# An antibody Fv against an RHS repeat surface

The surface this Fv covers is a stretch of β-strands rich in isoleucine, valine and aromatic side chains, bordered by loops carrying glycine, serine and threonine. It belongs to an RHS repeat domain-containing protein from Bacillaceae, of which this sequence may be a single domain. All structures and outcomes here are computed, and none comes from an experiment.

Target: MNNNTSGKISSITDTNGNTITFVYDASGKLTKIQDASGRATSISFGTNGYVSSVTDPAGRITSYSYDASGNMTNVTNPEGKV

Starting design: VH: QVQLVQSGAEVKKPGSSVKVSCKASGGTLIIDIISWVRQAPGQGLEWMGWILPIYGMINYAQKFQGRVIITADESSNTAYMELNSLKSEDTAVYYCAKDKQHDDGEPPKTLHLILDIWGQGTMVTVSS VL: DIVLTQTPLSLPVSLGDQASISCRSSQSLVDSDGNTVLHWYLQKPGQSPKLLIYKVSNRASGVPDRFSGSGSGTDFTLKISRVEAEDLGVYFCSQSLSFSQVTFGAGTKLELK

Predicted structure:
């Protein structure tokens, strides 16, 4: 599947030849990263402009919270571990 | 704005290893490309490698392949560089640096490392 | 490996002088998208390097317009129209044509006469 409906695409290739594709929205925020097999990790941003969550290809969500200075205060993985 | 704060200076004996930390603030480093660069006293800059933590994707500079291990820990928001089998020639300041974010226009089709935010550096001295 | 050769290695100046620093690449720094991936960093005494100019001519945030970059292909120049005291330090050019190899020039030390 190659439908990047809103996205601009950039890529990198590691030393083993594996390519990662970065998909950005119209405002320039990174919204998705895809591996060479097409598995996608989605990124959401909070109103503070920082990453609020990451959703892996299996749909598991890791959430991030921040203090007023933007320092990360919690990471909650898909199993609720901080 | 993201800040990178590195661990303190270290004195090591030849043959040992060092592990330098690089803690991010002002966001999470999970989607950032973090590079490590060193500078021997009075010398220029030498790129060592990078990590993209979200996938654990890593590239090492050829010179350091087999001696350097770059990792990241999501829960502590910290990247690490470990250099093994230390020699006196490894005496240097070690920096972490974050790739520049796109904040205008179209991102390039192929991303290129532009080291925007640098840690304060960690002096590692290798002496007998 | 792509080699970057900076000249001069030391550039003595008086405050208010114009300064010009050259960086020559052993091969073209133009990628398949037409981007030229040559950057400039300033390292002031006792400090970390700081991004000054990226992709030949784009000033990083907060960099005064007295700094300008130019060049193409293999030959690049950083110019300072009027040197101020805070401009003193070592200037490095860098290329990042490939994520598997980032290299730096040896540096040009801008110092008072």
């Amino acid at each position: 599947m190659n439908n990047n409906t809103s996205g601009k695409i950039s890529s990198i290739t590691d030393t083993n030849g594996n390519t990662i594709t970065f998909v950005y929205d119209a405002s320039g925020k990174l919204t998705k990263i895809q591996d060479a097999s097409g598995r996608a990790t989605s990124i959401s941003f909070g109103t503070n402009g920082y990453v609020s969550s990451v959703t892996d290809p299996a749909g598991r969500i890791t959430s991030y919270s921040y203090d007023a200075s933007g320092n990360m205060t919690n990471v909650t993985n898909p199993e609720g571990k901080v | 704005q993201v800040q990178l704060v590195q661990s303190g200076a270290e004195v090591k004996k030849p043959g040992s290893s060092v592990k330098v930390s690089c803690k991010a603030s002002g966001g999470t480093l999970i989607i950032d490309i973090i590079s490590w660069v060193r500078q021997a006293p009075g010398q220029g800059l030498e790129w060592m490698g990078w990590i993209l933590p979200i996938y654990g994707m890593i590239n090492y500079a050829q010179k350091f392949q087999g001696r350097v291990i770059i990792t990241a820990d999501e829960s502590s928001n910290t990247a690490y560089m470990e250099l093994n089998s230390l020699k006196s020639e490894d005496t240097a300041v070690y920096y972490c640096a974050k790739d520049k974010q796109h904040d205008d226009g179209e991102p390039p089709k192929t991303l290129h490392l532009i080291l925007d935010i640098w840690g304060q550096g960690t002096m590692v001295t290798v002496s007998s | 490996d792509i080699v970057l050769t900076q000249t001069p290695l030391s550039l003595p100046v008086s405050l208010g002088d114009q300064a010009s620093i050259s960086c020559r690449s052993s091969q073209s720094l133009v990628d398949s998208d037409g981007n030229t991936v040559l950057h400039w960093y300033l390292q002031k005494p006792g400090q970390s390097p700081k991004l000054l100019i990226y992709k030949v001519s784009n000033r990083a945030s907060g960099v005064p317009d007295r700094f300008s970059g130019s060049g193409s292909g293999t030959d690049f120049t950083l110019k300072i129209s009027r040197v101020e005291a805070e401009d003193l330090g070592v200037y490095f050019c860098s290329q990042s044509l490939s994520f598997s190899q980032v290299t730096f020039g040896a540096g040009t030390k801008l110092e008072l006469k």

Numbering runs sequentially along each chain, without an antibody numbering scheme. Binder residues are labelled VH or VL, and unlabelled residues are the target's. Each variant is built on, and compared with, the best design so far, called the working design.

## The heavy-chain loops across the strands

The first variant combines VH L52D in CDR-H2 with VH L111I in CDR-H3. Both leucines touch F22, and VH L111 also meets S10 and I12 and forms a backbone hydrogen bond with S11. Predicted affinity is much lower, and the complex cannot be modelled reliably. A charge beside an aromatic ring is a plausible cause, though the two mutations cannot be separated.

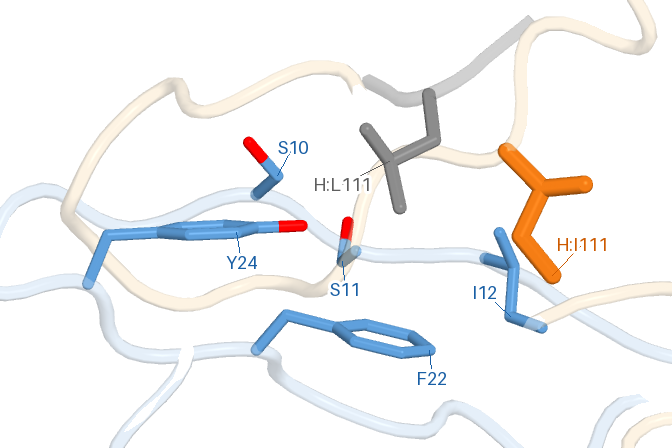
VH L111I, overlaid on the earlier pose near S11, I12 and F22, with the old side chain gray, the new one orange and target residues blue. Only one of the repeated predictions is pictured each time, with dashes for its possible hydrogen bonds; the text counts only contacts that most of the models share.

VH G26L and VH G27W replace two CDR-H1 glycines that both hydrogen-bond to G70, backbone to backbone. The pair lowers predicted affinity. Both bonds disappear, leaving the leucine against G70 and the tryptophan just grazing Y66 and M72. Bulky side chains probably prevent the close approach that glycine allows.

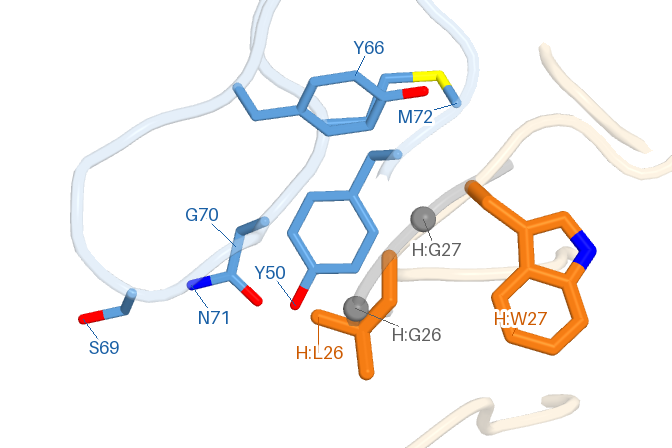
VH G26L and VH G27W near Y66, G70 and M72.

Next come VH W50Y, at a tryptophan resting on I12, and VH P108L, at a proline whose backbone bonds to S10. Predicted affinity is essentially unchanged, so neither is kept. The tyrosine makes no lasting contact, while the leucine retains the bond. A new bond from VH H102 to the G28 backbone may offset the lost packing.

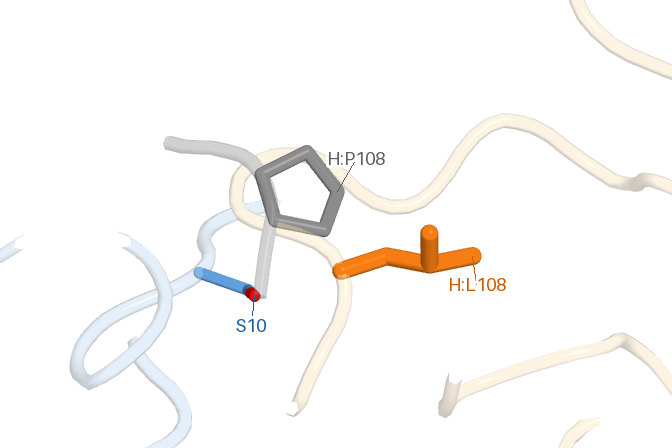
VH P108L beside S10.

VH M57H changes a CDR-H2 methionine lying across I12, T13, D14 and I20. Predicted affinity is higher, and this becomes the working design. The histidine still touches D14 and I20 and now hydrogen-bonds to D14. A polar ring likely suits this spot, where an acid sits next to a hydrophobic side chain.

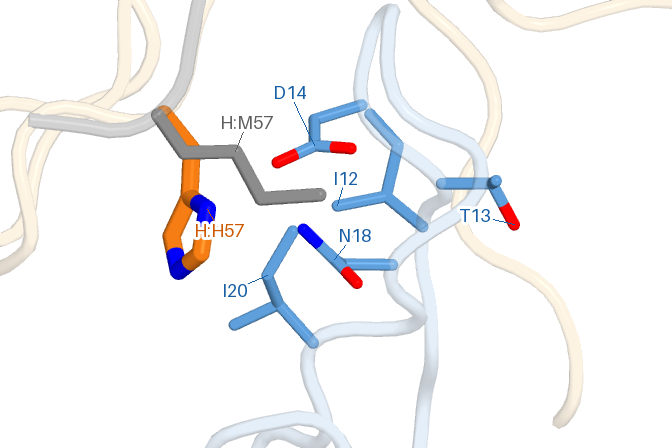
VH M57H among I12, T13, D14 and I20.

Nearby, VH N59H replaces an asparagine that bonds to the T13 backbone and to T15 and also touches D14. Here predicted affinity falls. The histidine forms hydrogen bonds with T15 but loses T13 and D14, suggesting that the compact amide spans this edge better.

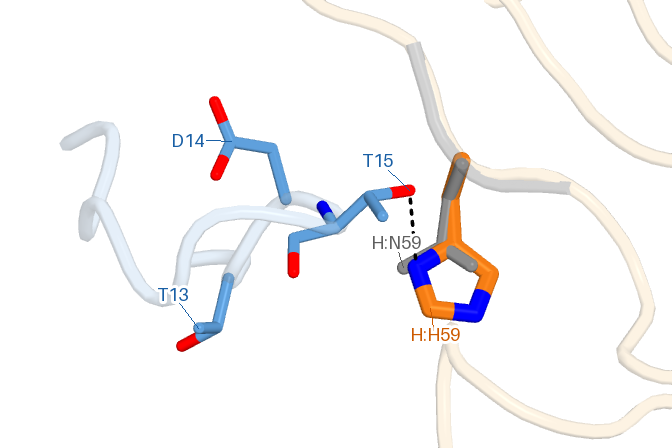
VH N59H beside T13, D14 and T15.

## CDR-H3, CDR-H2 and the target's N-terminal segment

VH P108S and VH L111Q are tried together. The proline's backbone bonds to S10, while the leucine touches S10, I12 and F22 and pairs with the S11 backbone. Predicted affinity is much higher, and both mutations enter the working design.

The binder settles into a different pose. The serine makes backbone bonds with K8 and S10, and the glutamine lies along G7, K8 and I9, bonding to the G7 backbone. VH Q101 also gains a backbone bond with I9. Serine has the backbone NH that proline lacks and glutamine brings a polar tip, so either or both may help grip this loop.

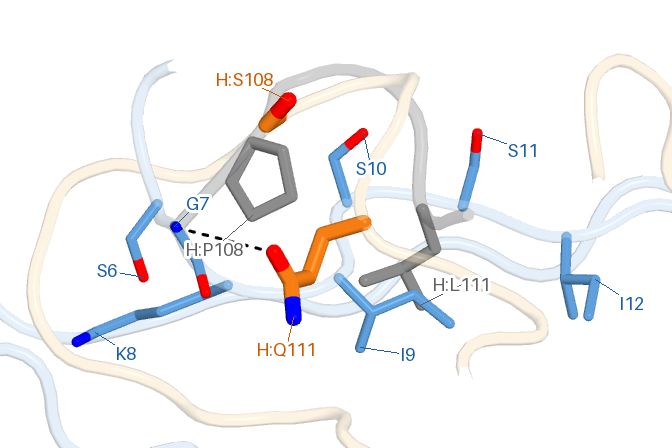
VH L111Q and VH P108S along the target segment from S6 to I12.

VH Y55P removes a CDR-H2 tyrosine that touches and hydrogen-bonds to T41, and VH Q111M removes the glutamine lying along G7 to I9. The result is a much lower predicted affinity. The pose moves, the proline meets I33, and the methionine takes up the old leucine's contacts with S11, I12 and F22. Losing both side-chain hydrogen bonds probably outweighs the new packing.

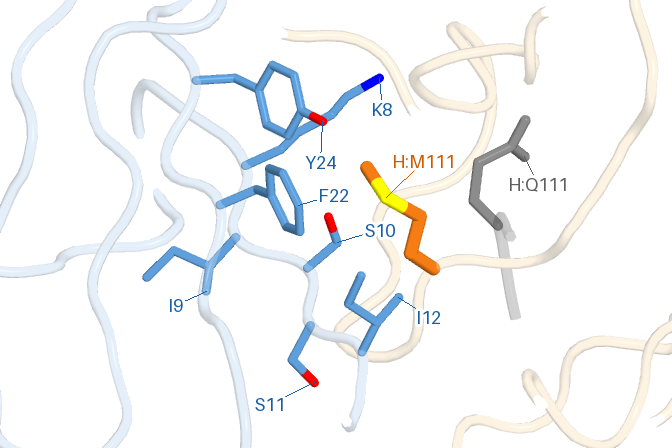
VH Q111M near I9, S11, I12 and F22.

VH Y55P, at the same T41 contact, is then paired with VH Q101M, where the glutamine touches I9 and bonds to its backbone. Predicted affinity is lower. The methionine keeps both interactions and adds F22, while the proline touches I20 and I33 without bonding to T41. That makes the proline the likelier culprit, although it is never tested alone.

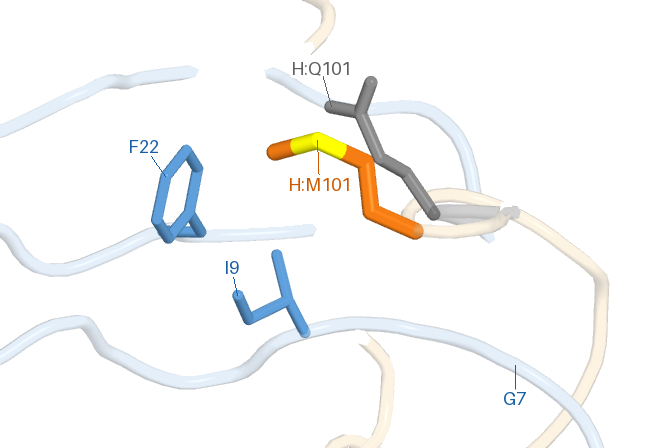
VH Q101M near G7, I9 and F22.

Another variant carries VH N59K and VH E106Q. The asparagine bonds to the T13 backbone and touches T15, and the glutamate pairs with K8 through their backbones. Predicted affinity ends up much lower. In a shifted pose, the lysine only brushes T15 and the glutamine has no stable contact. As with histidine at VH 59, the T13 bond is lost, which may account for part of the drop.

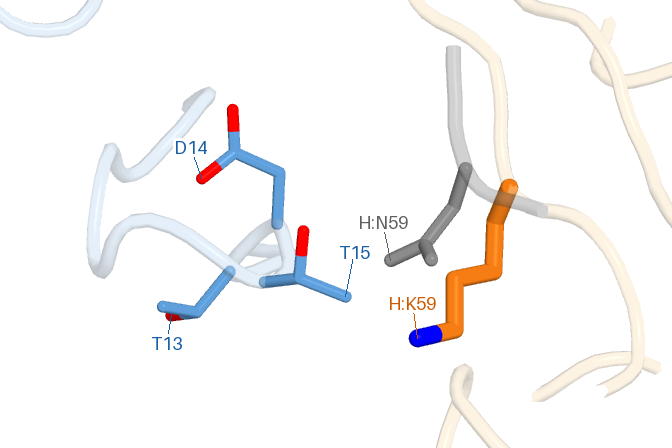
VH N59K beside T13, D14 and T15.

VH Q111D, at the glutamine holding G7 to I9, comes with VL Y54D, at a framework tyrosine touching S6. For this pair, predicted affinity is much lower. The VH aspartate bonds to S10, the VL aspartate makes no sustained contact, and the pose changes, breaking CDR-H3 backbone bonds to G7 and I9. Aspartate may be too short to replace glutamine, but the light-chain mutation could also contribute.

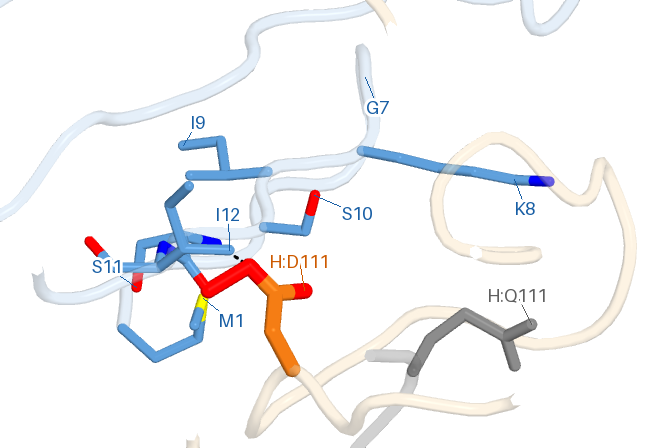
VH Q111D along the target segment from G7 to I12.

VH K109F changes a lysine that only skims S10. Predicted affinity goes down. The phenylalanine scarcely reaches I9, and the binder shifts, separating VH Q101 from I9. The lysine's own contact explains little, so the effect may run through the shape of CDR-H3.

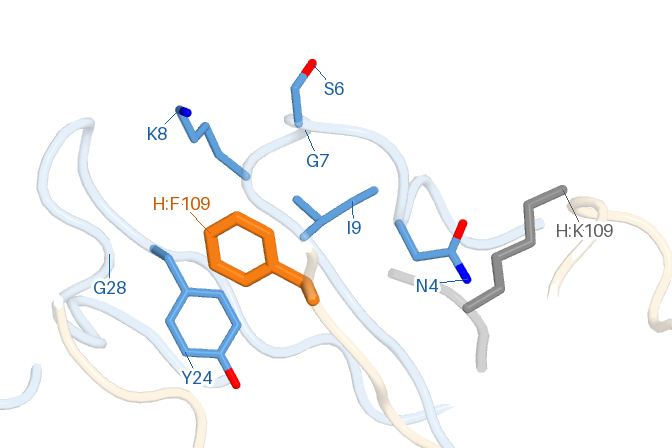
VH K109F near K8, I9 and Y24, with the earlier binder overlaid on the new pose.

VH D103L replaces an aspartate that touches G7 and uses its backbone to bond with G7 and K8. This single mutation makes predicted affinity much lower. The leucine holds no persistent contact, and the bonds from VH E106 to K8 and VH H102 to Y24 vanish too. The aspartate probably helps organize the loop so that its backbone lines up with the target.

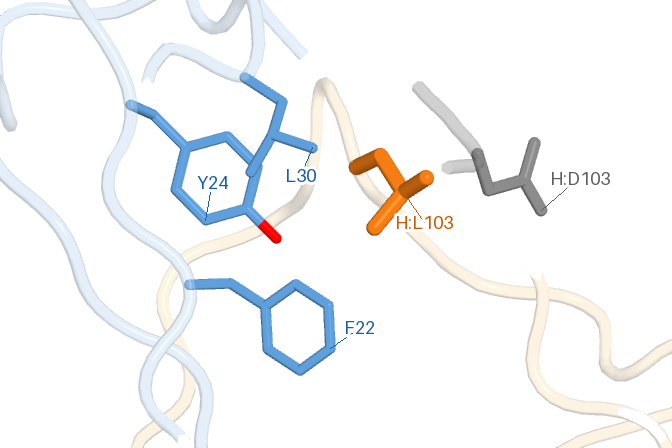
VH D103L with F22, Y24 and L30, the earlier binder overlaid on the new pose.

## CDR-H3 around I9, F22 and Y24

VH Q101W and VH E106Q alter residues that make backbone bonds with I9 and K8, respectively. Together they give lower predicted affinity. The tryptophan reaches F22, Y24 and L30, but both bonds are gone, as are those from VH D103 to G7 and K8. The hydrophobic contact apparently fails to repay that loss.

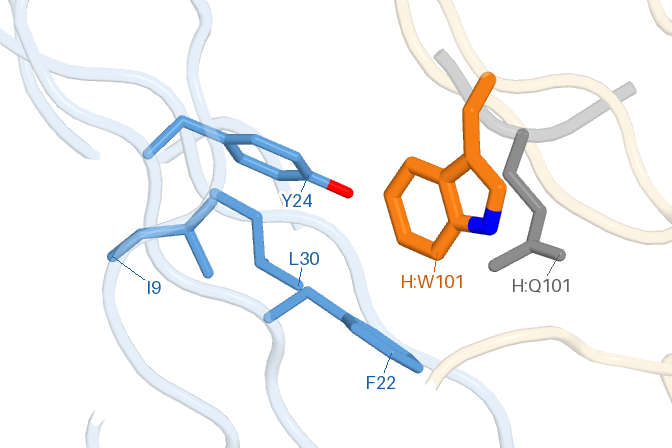
VH Q101W among I9, F22, Y24 and L30.

VH H102F replaces a histidine that touches and hydrogen-bonds to Y24, and VL Y54T replaces the tyrosine against S6. Predicted affinity is higher, and the working design takes both. The phenylalanine nestles among I9, F22, Y24 and L30, while the threonine hardly touches S6. The ring seems to fill this hydrophobic patch with the neighboring backbone bonds intact, though the threonine's share is unknown.

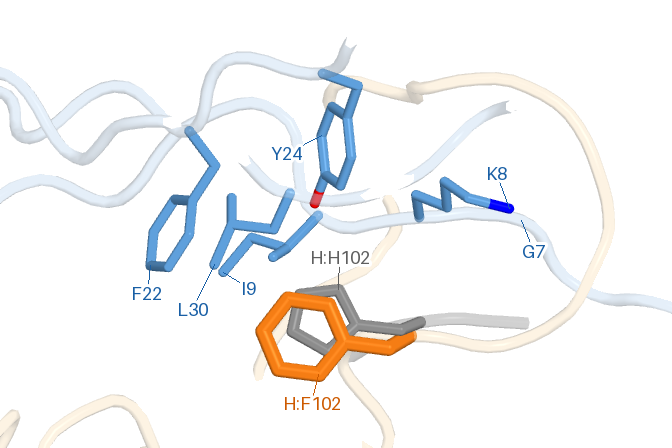
VH H102F among I9, F22, Y24 and L30.

VH I58F alters a CDR-H2 residue whose backbone pairs with T15, and VH Q111I alters the glutamine now bonded to S6 and G7. Predicted affinity comes out lower. The phenylalanine keeps the T15 bond and adds side-chain contact. The pose shifts, with the isoleucine against S10, S11, I12 and F22 and VH Q101 parted from I9. As with methionine, a hydrophobic residue at VH 111 seems to draw CDR-H3 away from the N-terminal loop.

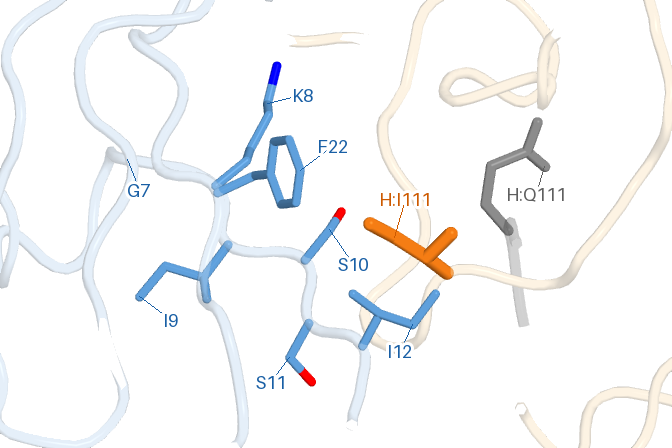
VH Q111I near I9, S11, I12 and F22.

VH K109E changes a lysine whose backbone now bonds to S10, and VL A60I changes a CDR-L2 alanine with no regular target contact. Predicted affinity is lower. The glutamate pairs with the S11 backbone and the isoleucine stays off the target, while the pose moves and VH Q101 loses its bond to I9. Both replacements of this lysine accompany that loss, hinting that it supports the loop's alignment.

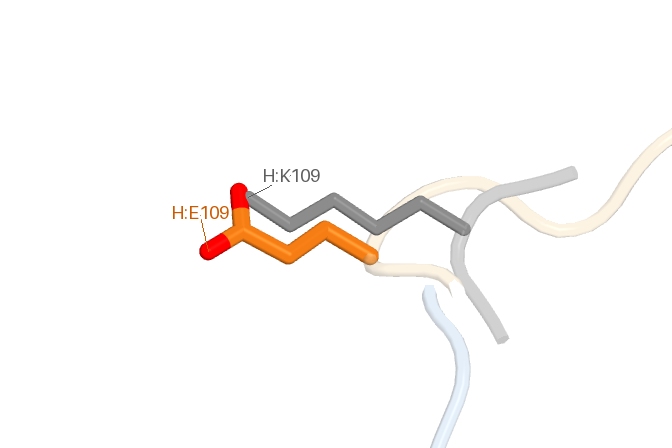
VH K109E, with the earlier binder overlaid on the new pose and no target residue close enough to draw.

## The whole interface

The best design carries VH M57H, VH H102F, VH P108S, VH L111Q and VL Y54T. Its predicted affinity is much higher than the starting design's, and its interface is modelled with confidence.

Final design: VH: QVQLVQSGAEVKKPGSSVKVSCKASGGTLIIDIISWVRQAPGQGLEWMGWILPIYGHINYAQKFQGRVIITADESSNTAYMELNSLKSEDTAVYYCAKDKQFDDGEPSKTQHLILDIWGQGTMVTVSS VL: DIVLTQTPLSLPVSLGDQASISCRSSQSLVDSDGNTVLHWYLQKPGQSPKLLITKVSNRASGVPDRFSGSGSGTDFTLKISRVEAEDLGVYFCSQSLSFSQVTFGAGTKLELK

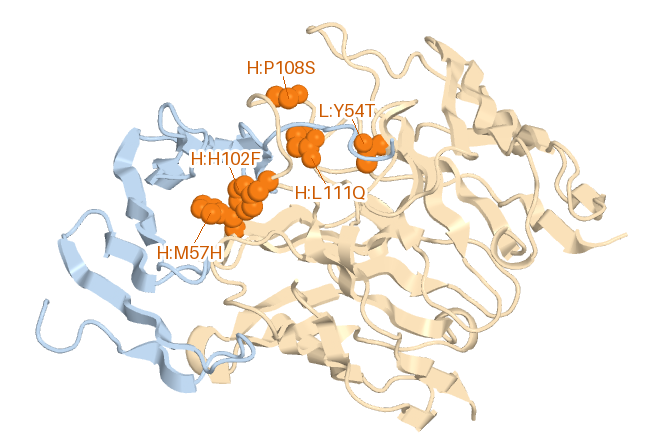
The final complex, with the target pale blue, the binder pale orange and side chains that differ from the start shown as orange spheres.

The predictions favor a CDR-H3 that follows T5 to S10 with a run of hydrogen bonds, many through the backbone. That means aspartate at VH 103 and lysine at VH 109, each supported by a single mutation, along with serine at VH 108 and glutamine at VH 111, which arrive as a pair. Phenylalanine at VH 102 covers the patch formed by I9, F22, Y24 and L30.

In CDR-H2, the models favor hydrophobic VH L52 over I20 and F22, with hydrogen-bonding side chains around it: VH Y55 for T41, VH H57 for D14 and VH N59 for the T13 backbone. In CDR-H1, glycines at VH 26 and 27 keep the backbone close to G70.

The changes to avoid, going by the predictions, are bulk at those glycines, proline at VH 55, a charge at VH 52, and any hydrophobic contact gained at the cost of CDR-H3's bonds to the N-terminal loop.